The binder, an antibody Fv, covered a surface of strands and adjoining loops on a YdhG-like domain-containing protein from Pseudonocardia. That surface mixed exposed aromatic rings with charged side chains, many of them arginines. All structures and shifts in binding described here were computed from predicted interfaces, not measured.

Target sequence: MPATASVDEQLHALLSPEPPAVAELVHRLRAVVRDAHPDLGERVNSGWHGLAFHHPRGGYVVALFPRDGGVNVGFEHGGDLPDPHGRLLGRGRTRDVRVEVGAGPDEEEVVVDYLDLAVDAALDRADHKAAARRR

Starting design: VH: QVQLVQSGAEVKKPGSSVKVSCKASGGSYYYYIIHWVRQAPGQGLEWMGGIFPVYGTTDYNQRFKGRVTITADESTSTAYMELSSLRSEDTAVYYCARSYVGLSDDDAEEYWGQGTLVTVSS VL: DIVMTQTPLSLSVTPGQPASISCRSSQSLLDPGWPTDLHWYLQKPGQSPQLLIYFVSNRASGVPDRFSGSGSGTDFTLKISRVEAEDVGVYYCMQLLDSPYTFGQGTKLEIK

The predicted pose of the binder on its target:
């Protein structure tokens, strides 16, 4: 029994019930995130059916949720982000950028723009938490 | 000021089903995991399963072998856990919990219901 | 399933003295690039469980700084630097790395 299956193996299992085009889109978006921010750790969570990314100092940044024939790119604190492309969907503190099958490089650039904003925001939160702990 | 209020205690016969409700007061469950945890008399805690309502995904402890069903109703901020084919060893207090733990490491916002005693006896 | 083993299962402590509870997992909880999903709960008499420590060492809101957590891999420790009467109850460690999520057996803390 593989007690510590690799992320690649876990992701393959997660995507097995998805249409091939959706699985390919998840792999592409994973590559986009890793290329833009190679420091991010990643984890597959079968309980909420997603691939999540975590900054070593900043904490949670983003997750990829295969859903409804495409991918929701979820930002935990997305409500605090600027919305330069008008693409942040949702309410409360979490926002999604919806990416459909067939998305090209323009869509990937939009995702990178929000990812950059989310990483910057995560680092800012970490800095404020560090200052508060000295109390 | 979030409170999770669970339905009242139940006495059930073996072979029947029970459905326990968990309503969030002063908040919502939309971007949280709702866990169900039980505790038999004098025993420890046992995770039964959970739901992530924003995407409708569920995860179950396989030791219950499909006897447990967890659902959520966003319009009423209420989660449900149904346990079927009840046995005497299912006598326990059943808790719900709303948590960010397992989603994010920002803030461990977590609230538990008061518990629901389910007694299974002939 | 990942088995969580706590020691001791029962602990009787004189007020003002330290306490230490060990939790060992049957496999490593290390998840590279991700914080370790090892958490501690306290269930006070007659109450629901409450989160005490999350991700090994972070105190939940309202938890006094006399509580601390440490460890890595398979071995984790909860320490109370000076036990007070309100600390009585059962302490559980819990892993959230892999489903099914599992608790330790619990450690009952009593005041002597």
């Amino acid at each position: 029994m593989p007690a510590t299956a690799s992320v690649d193996e876990q992701l393959h299992a997660l995507l097995s019930p998805e249409p091939p085009a959706v699985a390919e889109l998840v792999h592409r978006l994973r590559a986009v995130v890793r290329d833009a921010h190679p420091d991010l750790g990643e984890r597959v969570n079968s309980g909420w059916h997603g691939l999540a990314f975590h900054h070593p100092r900043g904490g949670y940044v983003v997750a990829l949720f295969p859903r409804d024939g495409g991918v929701n790119v979820g930002f935990e604190h997305g409500g605090d982000l600027p919305d330069p492309h008008g693409r942040l969907l949702g309410r409360g503190r979490t926002r999604d950028v919806r990416v459909e099958v067939g998305a090209g490089p323009d869509e990937e650039e939009v995702v990178v723009d929000y990812l950059d904003l989310a990483v910057d925001a995560a680092l800012d939160r970490a800095d404020h938490k560090a200052a508060a702990r000295r109390r | 000021q979030v409170q999770l209020v669970q339905s009242g205690a139940e006495v059930k016969k073996p072979g029947s089903s029970v459905k326990v409700s968990c309503k969030a007061s002063g908040g919502s469950y939309y971007y949280y995991i709702i866990h169900w945890v039980r505790q038999a008399p004098g025993q420890g805690l046992e995770w039964m399963g959970g739901i992530f309502p924003v995407y409708g995904t569920t995860d179950y402890n396989q030791r219950f072998k499909g006897r447990v069903t967890i659902t959520a109703d966003e319009s009423t901020s209420t989660a449900y856990m149904e346990l079927s084919s009840l046995r005497s060893e299912d006598t326990a207090v059943y808790y719900c919990a709303r948590s960010y733990v397992g989603l994010s490491d920002d803030d461990a916002e977590e609230y538990w219901g008061q518990g629901t005693l389910v007694t299974v006896s002939s | 399933d990942i088995v969580m083993t706590q020691t001791p299962l029962s602990l009787s402590v004189t007020p003002g003295q330290p306490a230490s509870i060990s939790c060992r997992s049957s496999q490593s909880l290390l998840d590279p690039g991700w914080p370790t999903d090892l958490h501690w709960y306290l269930q006070k008499p007659g109450q629901s469980p409450q989160l005490l420590i999350y991700f090994v060492s972070n105190r939940a809101s309202g938890v006094p700084d006399r509580f601390s957590g440490s460890g890595s891999g398979t071995d984790f420790t909860l320490k109370i630097s000076r036990v007070e009467a309100e600390d009585v109850g059962v302490y559980y460690c819990m892993q959230l790395l892999d489903s099914p999520y599992t608790f330790g057996q619990g450690t009952k803390l009593e005041i002597k």

Numbering is sequential along each chain. Binder residues are marked VH or VL, and all others belong to the target. At the start, VH lay over Trp48, Phe65 and the loop carrying Arg93 and Thr94, while CDR-L1 of VL met Arg43 and His54.

## Mutant 1

VH Y29D and VH G102I together strengthened predicted binding. In CDR-H1, VH Tyr29 had made no lasting contact, whereas the aspartate formed a salt bridge with Arg93 and hydrogen bonds to the backbone of Arg93 and Thr94. In CDR-H3, VH Ile102 rested against Trp48, which the glycine had only grazed. Either charge pairing or added nonpolar contact could explain the gain, and both changes were carried forward.

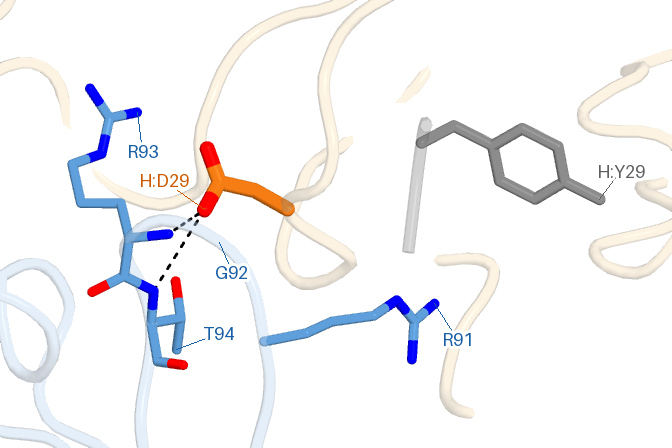
VH Y29D near Arg93 and Thr94, with the old binder laid onto the new pose (old side chain gray, new one orange, target residues blue). These views use one predicted model apiece and draw its polar contacts as dashes; the text goes by what most predictions agree on, which may be fewer bonds.

## Mutant 2

The predicted effect of VL W34Q was negative, so the tryptophan stayed. Its indole had spread from CDR-L1 across Gly41 to Arg43 and Ala52 to His54. Glutamine kept only contact with Arg43 and a hydrogen bond to the Glu42 backbone, probably a poor substitute for a broad ring lying across the strands.

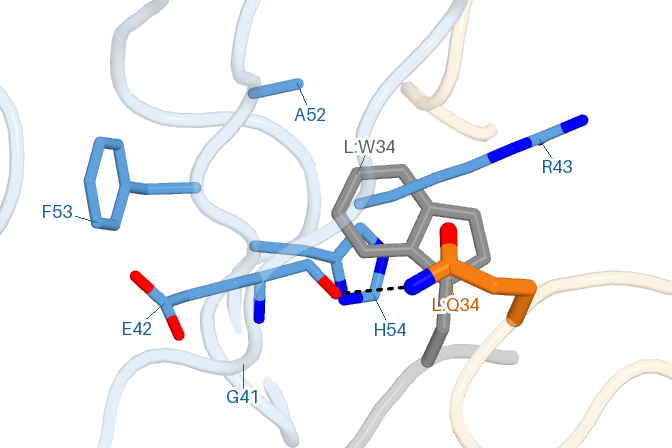
VL W34Q beside Glu42, Arg43, Phe53 and His54.

## Mutant 3

With VH I102A and VH S104D, predicted binding was weaker than for the best design so far, and neither change was kept. VH Ala102 touched Tyr60 in place of Trp48, while VH position 104, also in CDR-H3, only brushed His77 before and after. Lost nonpolar bulk was a plausible cause, though the added charge could have contributed.

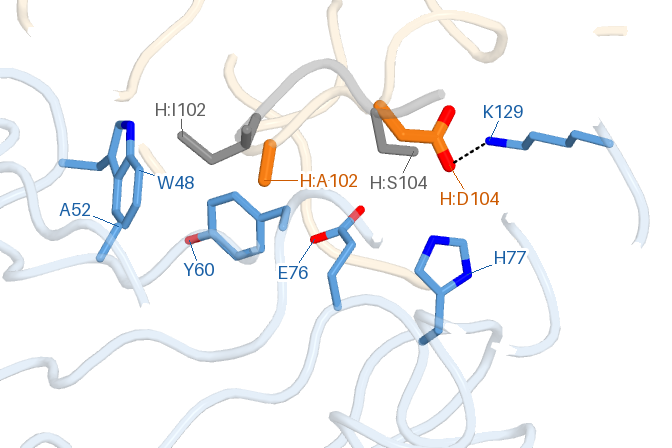
VH I102A and VH S104D with Trp48, Tyr60 and His77.

## Mutant 4

VL L30Y with VL R59Y left predicted binding about the same, and the pair was dropped. These positions, in CDR-L1 and CDR-L2 respectively, had no persistent contact with the target in either form, which probably explained the indifference.

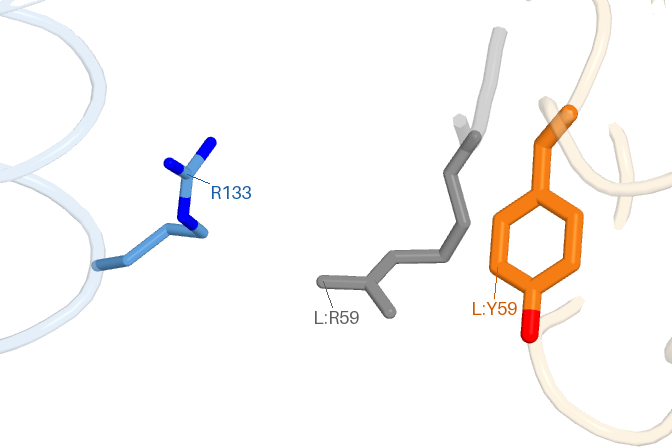
VL R59Y shown with Arg133.

## Mutant 5

VH S28D had an essentially neutral predicted effect and was not retained. The CDR-H1 serine had skimmed Arg91 and Gly92, and the aspartate hydrogen-bonded to Arg91 through its own backbone. The new carboxylate found no salt bridge, so its charge apparently added little.

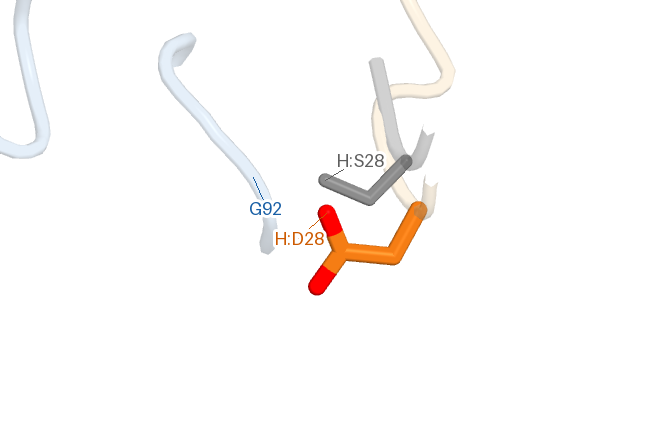
VH S28D next to Gly92.

## Mutant 6

Predicted binding weakened when VH D29Y was combined with VH Y31R, and both were discarded. Restoring VH Tyr29 removed the salt bridge to Arg93 and the hydrogen bonds to that loop's backbone. Nearby in CDR-H1, VH Tyr31 had lain against Phe65, Thr94 and Asp96, hydrogen-bonding to the last. Arginine kept Thr94 and paired with Asp96 but left Phe65. The new salt bridge seemingly could not offset the combined losses.

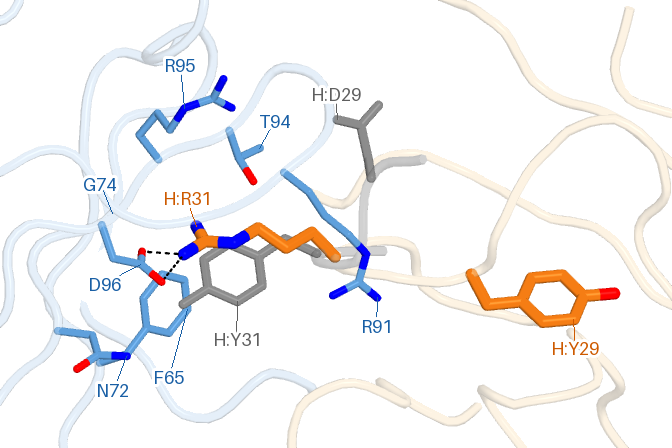
VH Y31R and VH D29Y among Phe65, Arg91, Thr94 and Asp96.

## Mutant 7

For VH Y55F the predicted effect was positive, and this became the best design so far. The CDR-H2 tyrosine had contacted His49, Phe65, Pro66 and Arg67, with hydrogen bonds to the target backbone. Phenylalanine gave up those bonds and settled against Phe65, Arg67 and Asn72, its own backbone bonding to Arg67. VH Thr57 and VH Asp59 gained contact with Trp48 as VH Ile102 lost it. Removing the hydroxyl may have let the loop seat more comfortably.

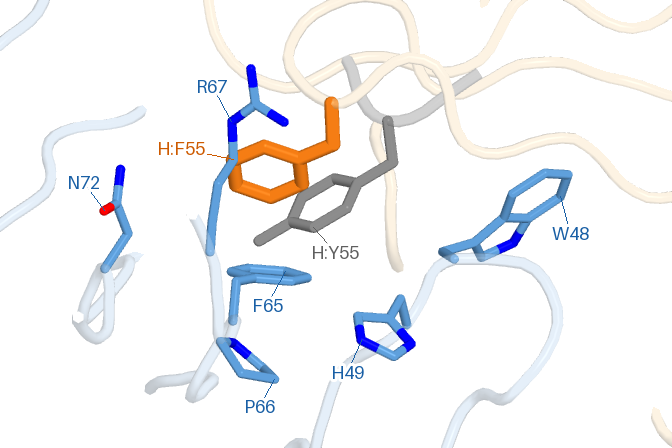
VH Y55F with His49, Phe65, Pro66, Arg67 and Asn72.

## Mutant 8

VH Y100E gave weaker predicted binding and was set aside. The CDR-H3 tyrosine had leaned on Arg93, but glutamate made no stable contact despite its complementary charge. Aromatic rings often stack well against arginine, and the nearby Glu76 may also have discouraged another acid.

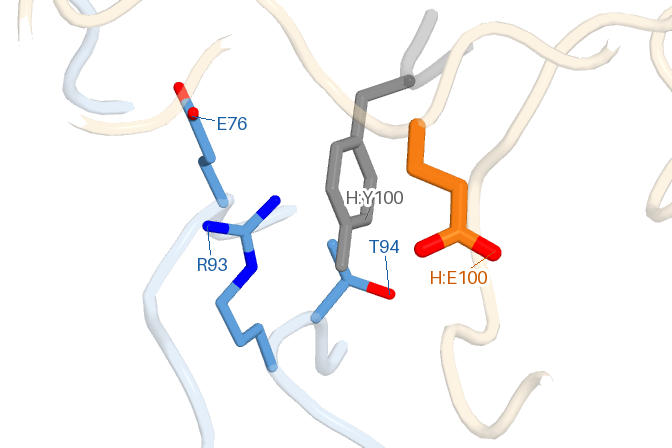
VH Y100E near Glu76, Arg93 and Thr94.

## Mutant 9

Pairing VH G50F with VL N58E made little difference to predicted binding, and neither went forward. In CDR-H2, VH Phe50 reached Gly47, where glycine had only grazed Trp48. In CDR-L2, VL Glu58 replaced a glancing contact with Lys129 by salt bridges to Lys129 and Arg133. Losses elsewhere, including the contact of VH Phe55 with Asn72, may have cancelled these gains.

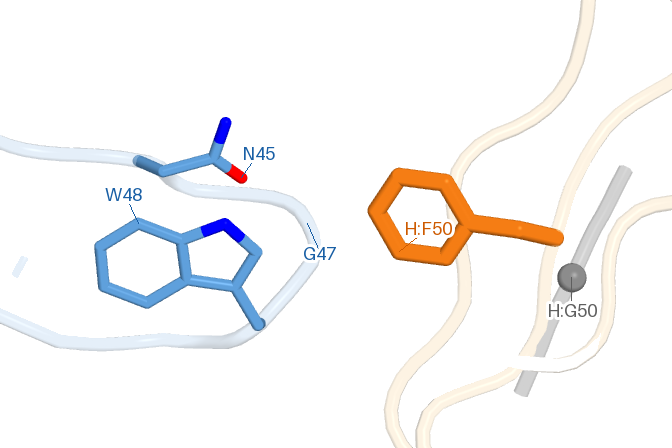
VH G50F beside Asn45, Gly47 and Trp48.

## Mutant 10

The predicted effect of VH G50D plus VL G33N was strongly negative, and both glycines stayed. VH Gly50 had sat at the edge of Trp48, and the backbone of VL Gly33 in CDR-L1 had hydrogen-bonded to His54. The mutant could not be placed reliably on the target, so no new contacts were available to explain the result.

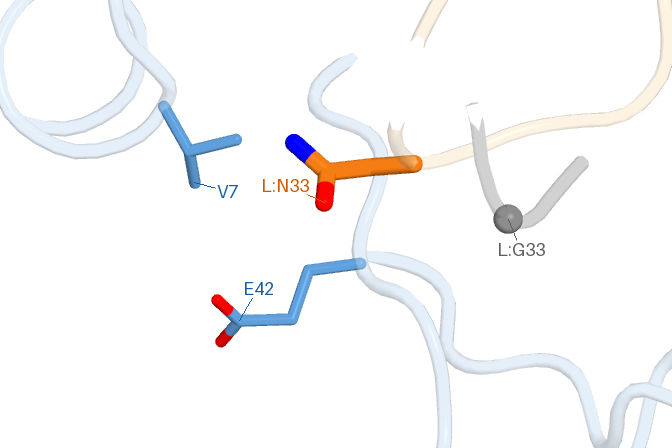
VL G33N with Val7 and Glu42.

## Mutant 11

VL W34D and VL P35L weakened predicted binding and were not adopted. VL Asp34 held none of the tryptophan's contacts, whereas VL Leu35 still touched His54 as the proline had. Together with mutant 2, this pointed to the missing indole, although replacing proline could also have loosened CDR-L1.

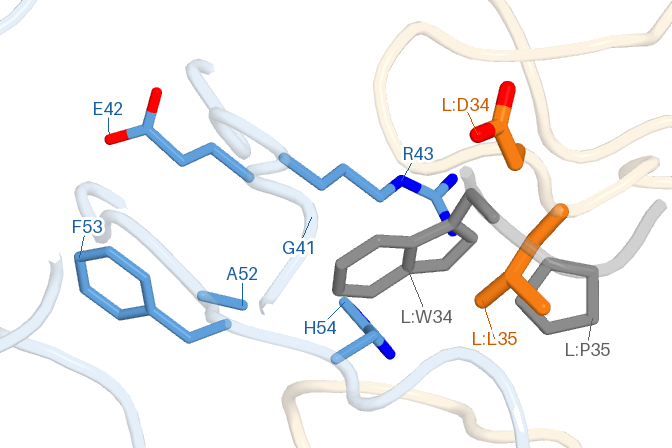
VL W34D and VL P35L by Glu42, Arg43, Ala52 and His54.

## Mutant 12

Predicted binding was weaker with VL D37S, so the aspartate remained. This CDR-L1 residue had formed a salt bridge with Arg43, which the neutral serine hardly reached. VL Asp31 and VL Leu96 picked up contacts with that arginine, but these apparently did not replace the charge pair.

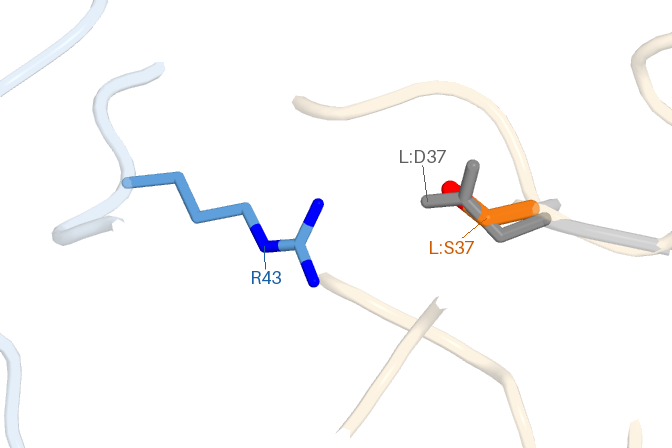
VL D37S and Arg43.

## Mutant 13

Combining VH Y31A with VH I102L made predicted binding much weaker, and neither change was kept. VH Ala31 still touched Thr94 but lost Phe65 and the hydrogen bond to Asp96. VH Leu102 met Tyr60, as the isoleucine did in the best design so far. The lost tyrosine was therefore the likelier cause, though this pair did not isolate it.

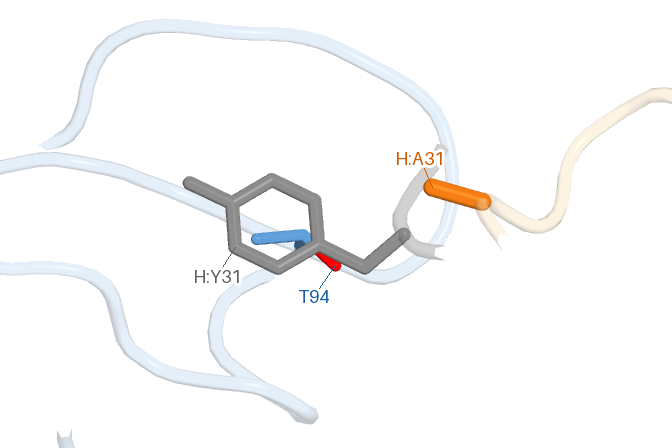
VH Y31A near Thr94, with the old binder laid onto the new pose.

## Mutant 14

On its own, VH Y31I had a large negative predicted effect and was rejected. Like alanine, isoleucine retained only Thr94. Hydrophobicity alone seemed insufficient here: the site appeared to need a ring that reached Phe65 and a polar tip for Asp96.

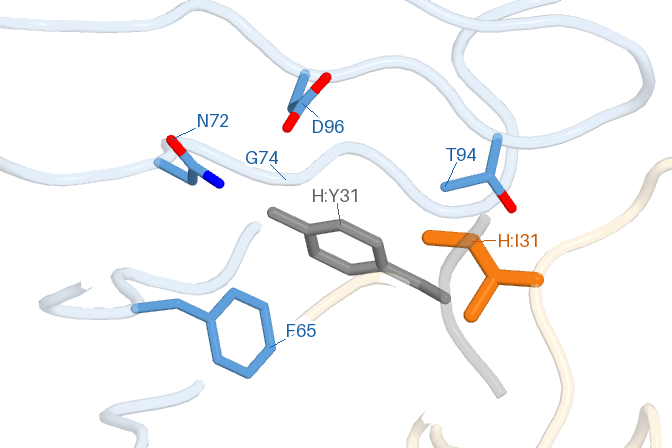
VH Y31I among Phe65, Gly74, Thr94 and Asp96.

## Mutant 15

VH V101F with VL D31L produced stronger predicted binding, and both entered the best design so far. In CDR-H3, VH Phe101 kept the valine's contacts with Trp48 and Phe65 and extended to Tyr60, plausibly filling this aromatic patch more fully. In CDR-L1, VL Leu31 lay against Arg43 in place of a salt bridge, while VL Asp37 still paired with the charge. The contribution of each change could not be separated.

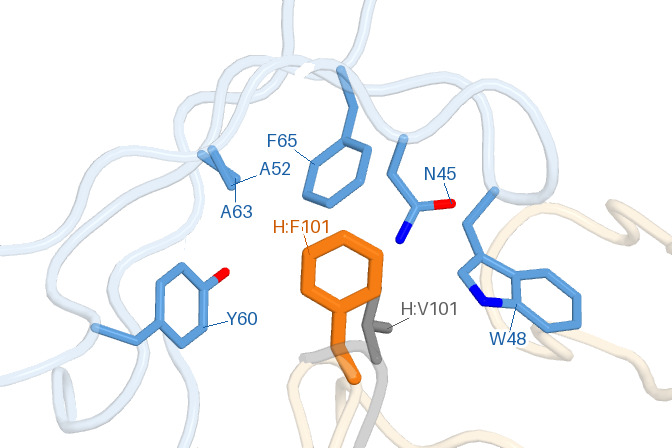
VH V101F with Trp48, Tyr60 and Phe65.

## Mutant 16

With VH F55W and VL W34Q, predicted binding was far weaker, and the pair was dropped. VH Trp55 contacted the same residues as the phenylalanine, but VL Gln34 held only Glu42 and Arg43. Elsewhere, VH Tyr31 lost its hydrogen bond to Asp96 and VH Phe101 left Tyr60. The glutamine probably cost binding in the model as it had in mutant 2, and the bulkier VH ring may have added to the loss.

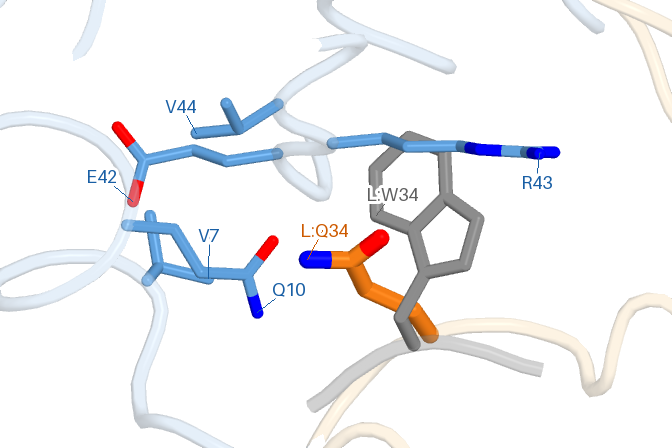
VL W34Q near Glu42, Arg43 and Val44, with the old binder laid onto the new pose.

## The resulting design

Mutant 15 was the best overall, with a confidently modelled interface and far stronger predicted binding than the start. It carried VH Y29D, VH Y55F, VH V101F, VH G102I and VL D31L.

Final design: VH: QVQLVQSGAEVKKPGSSVKVSCKASGGSDYYYIIHWVRQAPGQGLEWMGGIFPVFGTTDYNQRFKGRVTITADESTSTAYMELSSLRSEDTAVYYCARSYFILSDDDAEEYWGQGTLVTVSS VL: DIVMTQTPLSLSVTPGQPASISCRSSQSLLLPGWPTDLHWYLQKPGQSPQLLIYFVSNRASGVPDRFSGSGSGTDFTLKISRVEAEDVGVYYCMQLLDSPYTFGQGTKLEIK

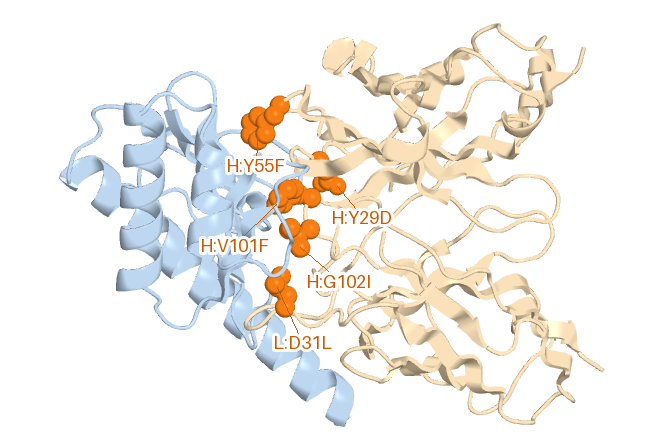
The whole final complex, with the target pale blue, the binder pale orange and side chains that differ from the start as orange spheres.

## What the predictions favored

The predictions favored aromatic side chains across this surface. Single changes supported VH Tyr31 against Phe65 and Asp96, VL Trp34 across the strands bearing Arg43 and His54, VH Tyr100 against Arg93, and phenylalanine over tyrosine at VH position 55. VH Phe101, VH Ile102 and VL Leu31 were supported only as members of pairs.

Acids were favored at particular sites: VL Asp37 opposite Arg43 and, on paired evidence, VH Asp29 at the Arg93 loop. Acids added at VH position 28 or, in a pair, at VL position 58 brought no predicted gain.

The predictions argued against trading the rings at VH positions 31 and 100 or VL position 34 for smaller or charged side chains, even with an opposite charge nearby. They also disfavored removing the charge of VL Asp37, and replacing VH Gly50 and VL Gly33 together with aspartate and asparagine.